The target is the N-terminal domain-containing protein of the lysozyme inhibitor LprI family from Nitrosomonas. The site is a mostly helical surface that mixes nonpolar and charged side chains, with a few loop residues. The binder is a 93-residue minibinder with four helices.

Target sequence: MIRKILSAGLILFALSASAAENEQAVQQHKAYSDAQVLGRCAGFLSFMSQLYAAQNQLIQAKDAALKSNSWRIATMGALLAADWRSENLASTADSIYEGAITSWRARLESADPDLSFSLNQESKFCLSHNQSQEIYREFLKRIANQTQN

Starting binder: MDFEDFFDKYDPKGFLKEIIKIFKKLFDSLITTFKTIYNKDSSDEFYDRISYIETLKDLFIELEKEWNVNKNPEKIKELLKKILKGFLKLLDI

A model of the two together, with the target as the first chain:
């Protein structure tokens, strides 16, 4: 009985420690995945701003540019939540953002016949993540305000 | 003390330092976009928005100059507070 109890206790402890370690890794991976989505959408909005401006839709261009800024800030918040290394935080956020712009610009330059459909799909995709953007943006805003004090 | 050493002393977690780095890239990108739009729109709202963003960029340029030339810690603290306050206001946009 004592050997079975000790063996069961050791196994449960090892499984509990492994489960907690896996849970932390899953949480960090999720926050990093969120940062990829938020930065992708920030780049998409910047591309849309440029596209609207080229089509003389200046109100929409302004709105997209301001939204892109909010999503870039949210990307930083998500990277902080992922416990991302501080010295790489800005460069990682910028790389995600610029990568998305480069990708959409290449599709535009290739005269992709599905571009309009893909832009609408990306708009819906990003809109579905708007609450996530607000949460991470407010997280960063709170931390920045605490640092100011 | 160089720019990075200052942040290591007053921001050892590097959080404020990273926010300031992204400001420079954000402001350059936003100013370029808004100047493109501005060349096609003369509304007072655009002028006010661009002027506000350029004021924040000017504060960052002043911070870099103070850090590299005069190295006055109290002035540097003042500039950092102004930049962070402006950043918080920009987030409300």
């Amino acid at each position: 009985m004592i050997r079975k109890i000790l063996s069961a206790g050791l196994i449960l402890f090892a499984l509990s420690a492994s489960a907690a370690e896996n849970e932390q890794a899953v949480q960090q991976h999720k926050a990093y995945s969120d940062a990829q989505v938020l930065g992708r959408c920030a780049g998409f909005l910047s591309f849309m701003s440029q596209l609207y401006a080229a089509q003389n839709q200046l109100i929409q261009a302004k709105d997209a540019a301001l939204k892109s800024n909010s999503w870039r800030i949210a990307t930083m918040g998500a990277l902080l939540a992922a416990d991302w290394r501080s010295e790489n935080l800005a460069s990682t956020a910028d790389s995600i953002y610029e990568g998305a712009i480069t990708s959409w610009r290449a599709r535009l330059e290739s005269a992709d016949p599905d571009l309009s459909f893909s832009l609408n799909q990306e708009s819906k995709f990003c809109l579905s993540h708007n609450q996530s953007q607000e949460i991470y943006r407010e997280f960063l805003k709170r931390i920045a305000n605490q640092t100011q004090n | 003390m160089d720019f990075e050493d200052f942040f290591d002393k007053y921001d050892p977690k590097g959080f404020l330092k990273e926010i300031i780095k992204i400001f420079k890239k954000l402001f350059d990108s936003l100013i370029t976009t808004f100047k493109t739009i501005y060349n096609k729109d003369s509304s007072d709202e655009f002028y006010d928005r661009i002027s506000y963003i350029e004021t924040l960029k000017d504060l960052f340029i002043e911070l870099e100059k103070e850090w590299n030339v005069n190295k006055n810690p109290e002035k540097i603290k003042e500039l950092l507070k102004k930049i962070l306050k402006g950043f918080l206001k920009l987030l409300d946009i």

Every structure and change in binding here is computed, not measured. Substitutions always refer to the binder, and each round modifies the parent sequence, the best design so far. The starting binder has no reliably modelled position on the target.

## Round 1

S29W, L88I and L90T are evaluated together, and the result is predicted to bind about as tightly as the parent sequence. W29 in helix 2 lies against target S46 and A65. In helix 4, I88 meets target A144 and N145, while T90 grazes target N69. These contacts bring no clear advantage, and the substitutions are dropped.

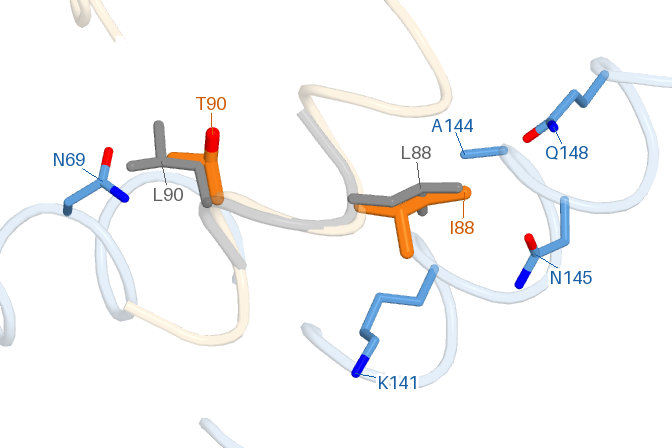
L88I and L90T near target N69, A144 and N145, with old side chains gray, new ones orange and target residues blue. Dashes in these pictures mark polar contacts in a single prediction; the text goes by what most predictions agree on, which may be fewer bonds.

## Round 2

The I19K, L84A and F87W substitutions reduce predicted affinity. They put a charge in helix 2 and reshape two nonpolar side chains in helix 4. Neither design docks reliably, so contacts cannot explain the loss.

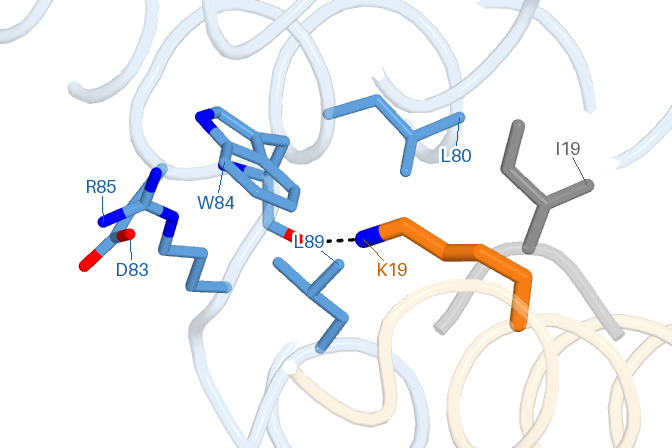
I19K near target L80, W84 and L89, with the old binder laid onto the new pose.

## Round 3

The sequence containing I37W, L84Y and L90Y is predicted to bind more loosely. Three aliphatic side chains in helices 2 and 4 become bulky aromatics, but with no dependable pose the cause stays unknown. The parent sequence stands.

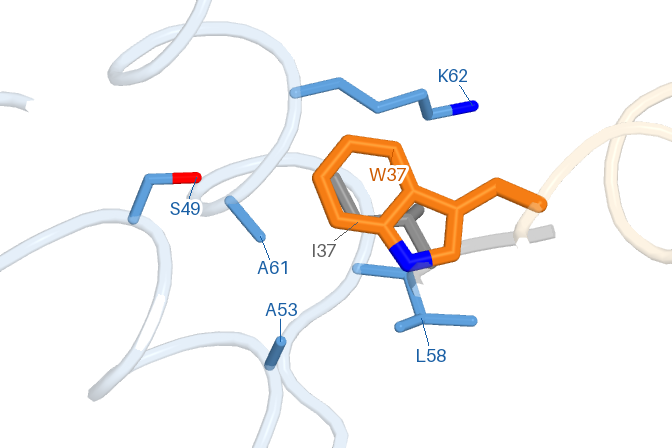
I37W near target L58, A61 and K62.

## Round 4

In the modelled complex, the E18Q variant binds about as favorably as the parent sequence. Removing this negative charge from helix 2 leaves the placement uncertain, and the substitution is not kept.

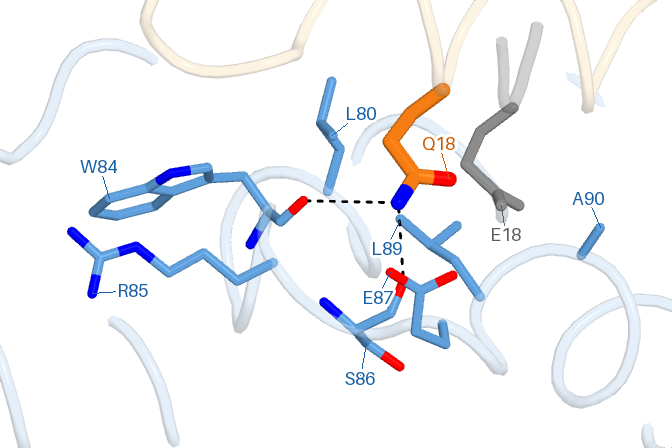
E18Q near target S86, E87, L89 and A90.

## Round 5

If K13L, K40E and E45D are introduced, the predicted verdict is little change. Helix 1 loses a charge, helix 2 has one reversed, and an acid in helix 3 shortens. There are still no trustworthy contacts, and the parent sequence stays.

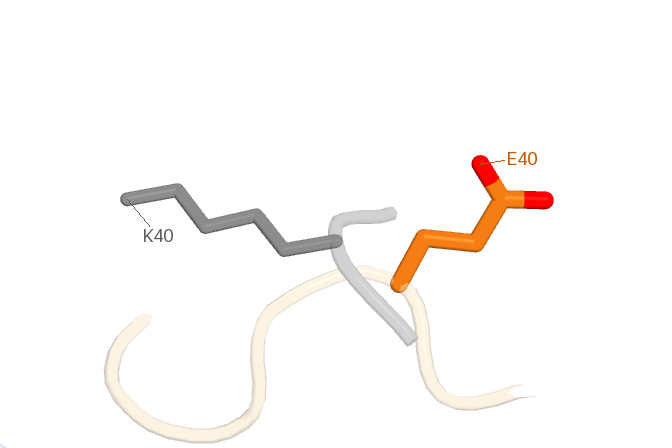
K40E, with the old binder laid onto the new pose and no target residue close enough to draw.

## Round 6

Under F15L, K81R and L88F, predicted binding is far better, and the binder now has a well-defined pose. L15 in helix 2 rests on target L80, a natural pairing of nonpolar side chains. In helix 4, R81 lies against target Q148 and F88 against target K141, whose long hydrocarbon stem can support a ring. The credit cannot be divided, and all three enter the parent sequence.

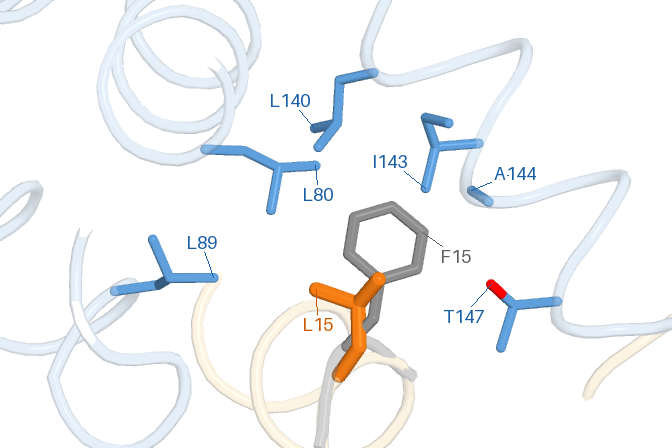
F15L near target L80, L89, L140 and I143.

## Round 7

Next to be evaluated is L26F, which gives a predicted looser binder. In helix 2, L26 contacts target N69, R72 and I73, and its backbone hydrogen-bonds to N69. F26 retains only R72 and I73, and a few contacts shuffle elsewhere along the helix. The ring may be too bulky for this spot, and it is discarded.

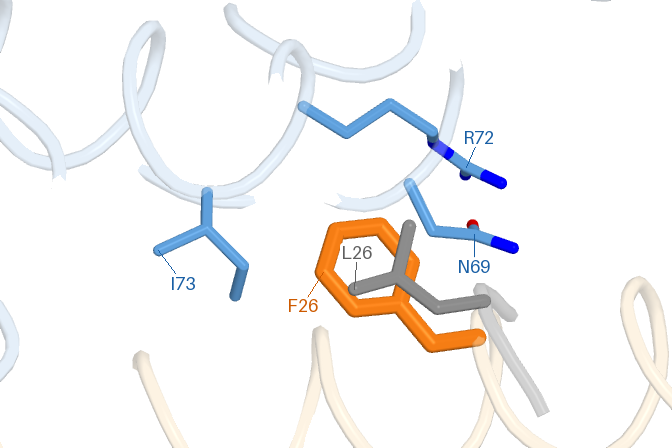
L26F beside target N69, R72 and I73.

## Round 8

The L16M, L26R and R81Q substitutions sharply reduce predicted affinity. The parent's contacts at these positions, L16 with target T147, L26 around target N69 and R81 with target Q148, give way to an uncertain pose. A long, positive R26 beside target R72 is a plausible problem, though it is not tested alone.

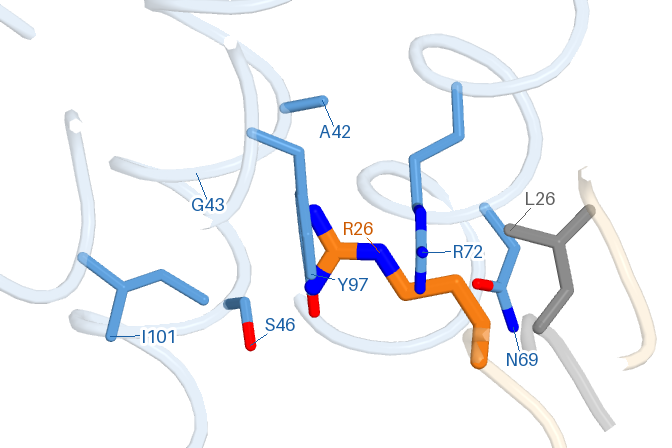
L26R near target N69, R72 and Y97, with the variant laid onto the earlier design's pose.

## Round 9

The sequence containing K40V is expected to bind more loosely. K40 in helix 2 touches target L58 and hydrogen-bonds to the backbone of target A53. Valine keeps the L58 contact but cannot make that bond, which probably contributes to the loss. Binder K21 and F34 also lose contacts, so lysine stays.

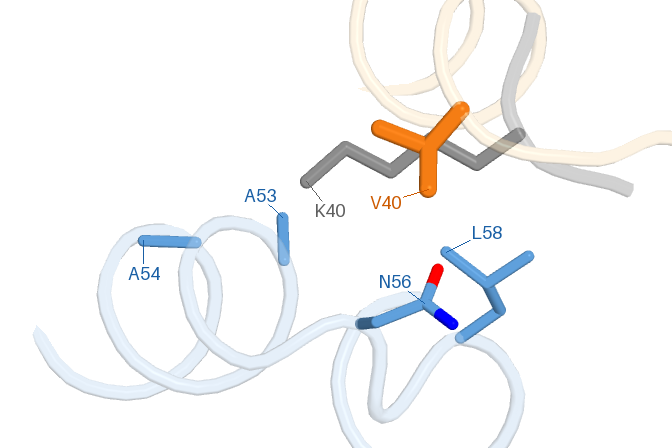
K40V near target A53, N56 and L58.

## Round 10

In the modelled complex, the E18Q, L26G and I37V variant binds less favorably than the parent sequence. Q18 keeps the glutamate's contacts and adds a hydrogen bond to the backbone of target E87. G26 only brushes target N69 and R72. V37 holds target L58 but loses A61 and K62, which isoleucine reaches. This round cannot separate their effects, and the set is dropped.

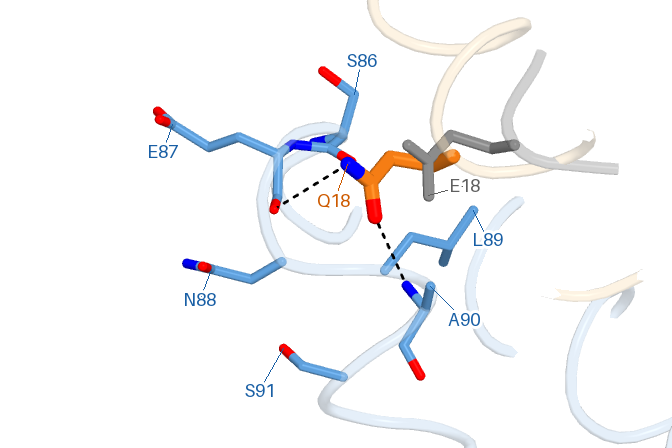
E18Q beside target S86, E87, L89 and A90.

## Round 11

If E18T is introduced, the predicted verdict is severe impairment. E18 lies along target S86, E87 and L89 and hydrogen-bonds to the backbone of target A90. With threonine, the binder no longer docks reliably. This short, branched side chain probably cannot reach that backbone, and it also suits helices less well. Glutamate stays.

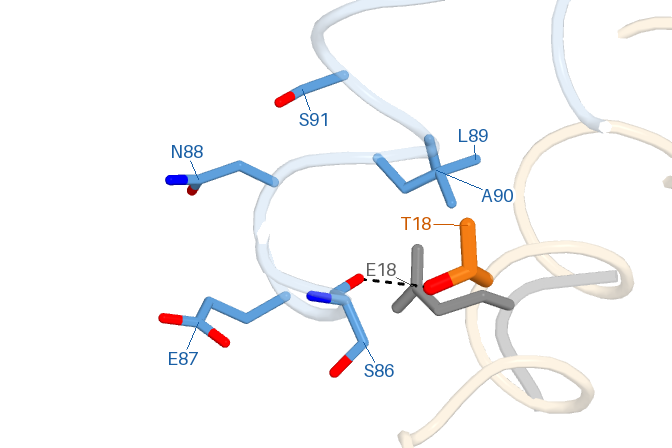
E18T beside target S86, E87, L89 and A90.

## Round 12

Under L26G alone, predicted binding is better. Glycine gives up the leucine's packing and hydrogen bond, only skimming target N69 and R72, while binder I22 gains contact with target A90. Removing bulk may let helix 2 settle against the target, consistent with the poor showing of phenylalanine and arginine here. Round 10's loss therefore probably comes from E18Q, I37V or both. G26 joins the parent sequence.

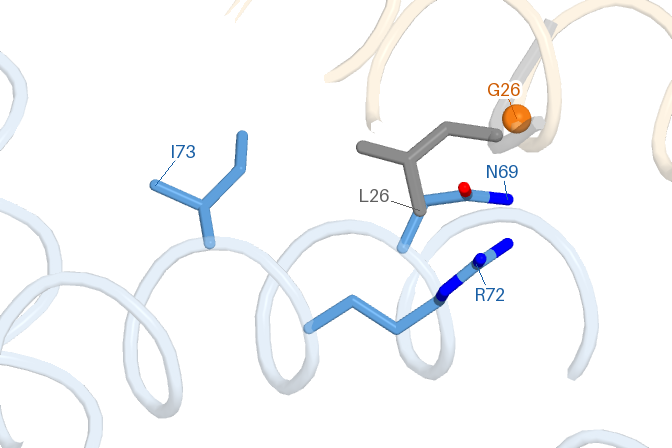
L26G beside target N69, R72 and I73.

## Round 13

L16Y, F88W and D92Y are evaluated together, giving a predicted far looser binder. Y16 keeps the leucine's contacts with target A144 and T147, adds Q148 and hydrogen-bonds to the A144 backbone. W88 reaches target I73 as well as K141. In the terminal loop, Y92 bonds to target E138, where aspartate had no steady partner. Binder L84 loses target Q148 and binder L91 changes partners, perhaps from crowding. The added contacts do not explain the outcome, and the set is dropped.

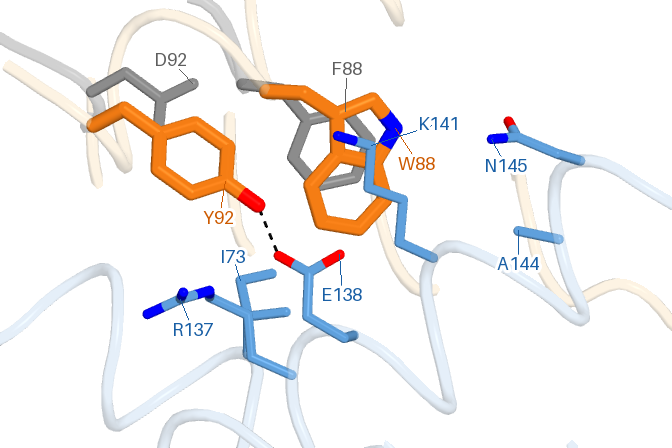
F88W and D92Y near target I73, E138 and K141.

## Round 14

The E18W, K21Y and F46P substitutions greatly reduce predicted affinity. W18 lies on target M76, L80 and L89, abandoning the hydrogen bond to target A90. Y21 keeps the lysine's A90 contact and bonds to target D94. P46 loses the phenylalanine's contact with target K62 and may distort helix 3. The pose shifts, and binder K13, I19 and I22 lose contacts. Any of the three could be responsible, and none is kept.

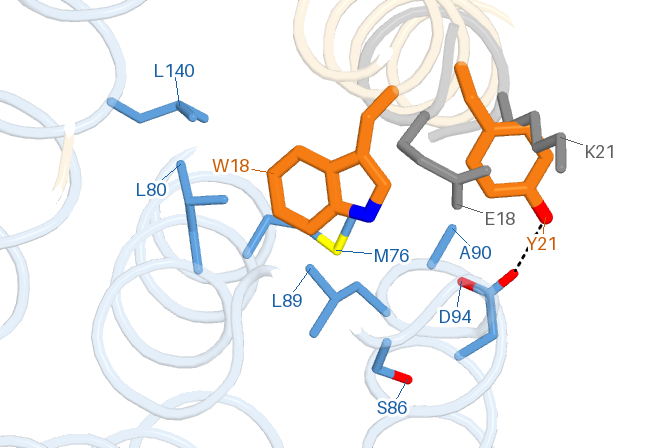
E18W and K21Y near target M76, L80, A90 and D94.

## Round 15

The sequence containing F6A is predicted to bind with about the same tightness. Neither side chain at this helix 1 position touches the target steadily, which likely explains the indifference. Binder L16 and L90 pick up contacts without clear benefit, so F6 remains.

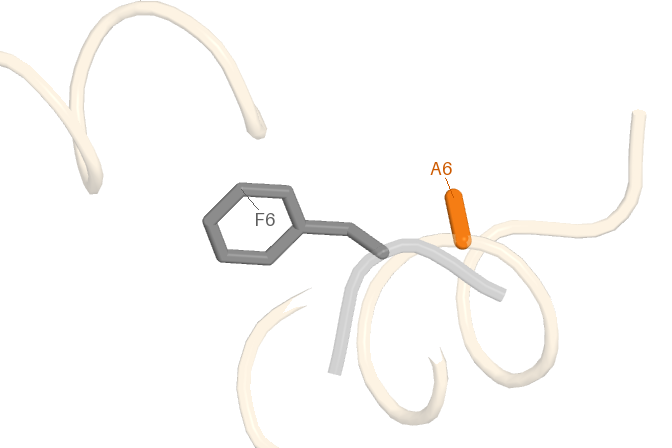
F6A, with no target residue close enough to draw.

## Round 16

In the modelled complex, the D11E, I22M and L84F variant binds far more favorably than the parent sequence. Flexible M22 in helix 2 keeps the isoleucine's contacts with target M76 and A90 and extends to A93. In helix 4, F84 trades target Q148 for nonpolar A144. E11 in helix 1 loses the aspartate's faint touch on target T147.

Helix 1 also engages: binder F3 meets target I143 and hydrogen-bonds through its backbone to Q146, while binder F6 now reaches target F139. Broader nonpolar packing may outweigh a few contacts lost along helix 2, but no substitution is isolated. All three are carried forward.

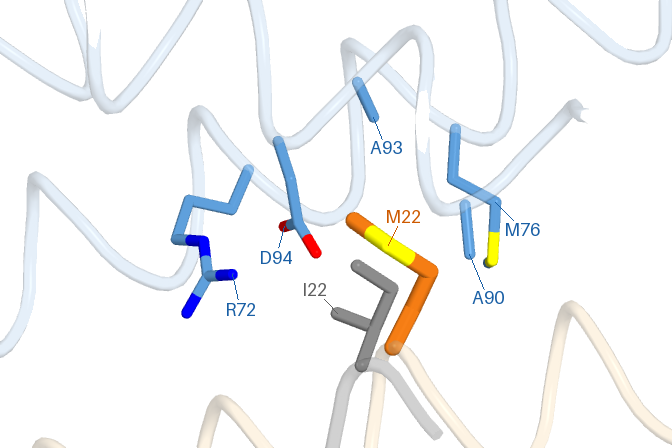
I22M near target M76, A90 and A93.

## Round 17

If I19Q, F87L and I93M are introduced, the predicted verdict is major impairment. Polar Q19 keeps target M76 but swaps L80 for L79. The smaller L87 holds target I73 but loses N69, and M93 in the terminal loop lets go of target R137. Despite some new packing elsewhere, binder F3 loses its hydrogen bond and binder L15 slips off target S86 and L89. Poorer nonpolar fit is a likely shared cause, and the parent sequence stands.

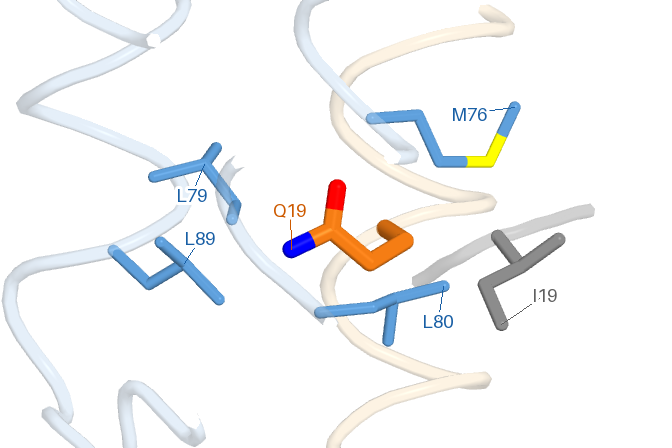
I19Q near target M76, L79, L80 and L89.

## What the predictions favor

The best design comes from round 16 and is predicted to bind far better than the start. It carries D11E, F15L, I22M, L26G, K81R, L84F and L88F.

Final binder: MDFEDFFDKYEPKGLLKEIIKMFKKGFDSLITTFKTIYNKDSSDEFYDRISYIETLKDLFIELEKEWNVNKNPEKIKELLRKIFKGFFKLLDI

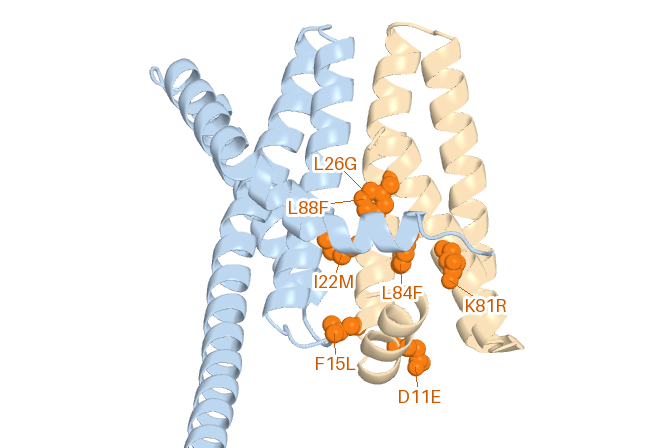
The final complex, with the target pale blue, the binder pale orange and side chains that differ from the start as orange spheres.

The predictions favor nonpolar side chains over two target patches. Binder L15, I19 and M22 cover the one formed by target M76, L80, L89, A90 and A93. Binder F3, F6, F84 and F88 cover the other, from target F139 to A144. Binder L30, I37, F87 and L91 extend the packing between target L58 and I73, though evidence for all these residues comes mostly from contacts and grouped substitutions.

Single substitutions speak more clearly. They favor long polar side chains that reach target backbone, E18 to A90 and K40 to A53, and glycine at binder position 26. The final model also pairs binder K25 with target D94 and binder E45 with target K62 in salt bridges, neither tested in this pose.

The predictions argue against bulk at position 26, short branched residues at 18 and 40, and adding several large aromatics at once merely to gain contacts.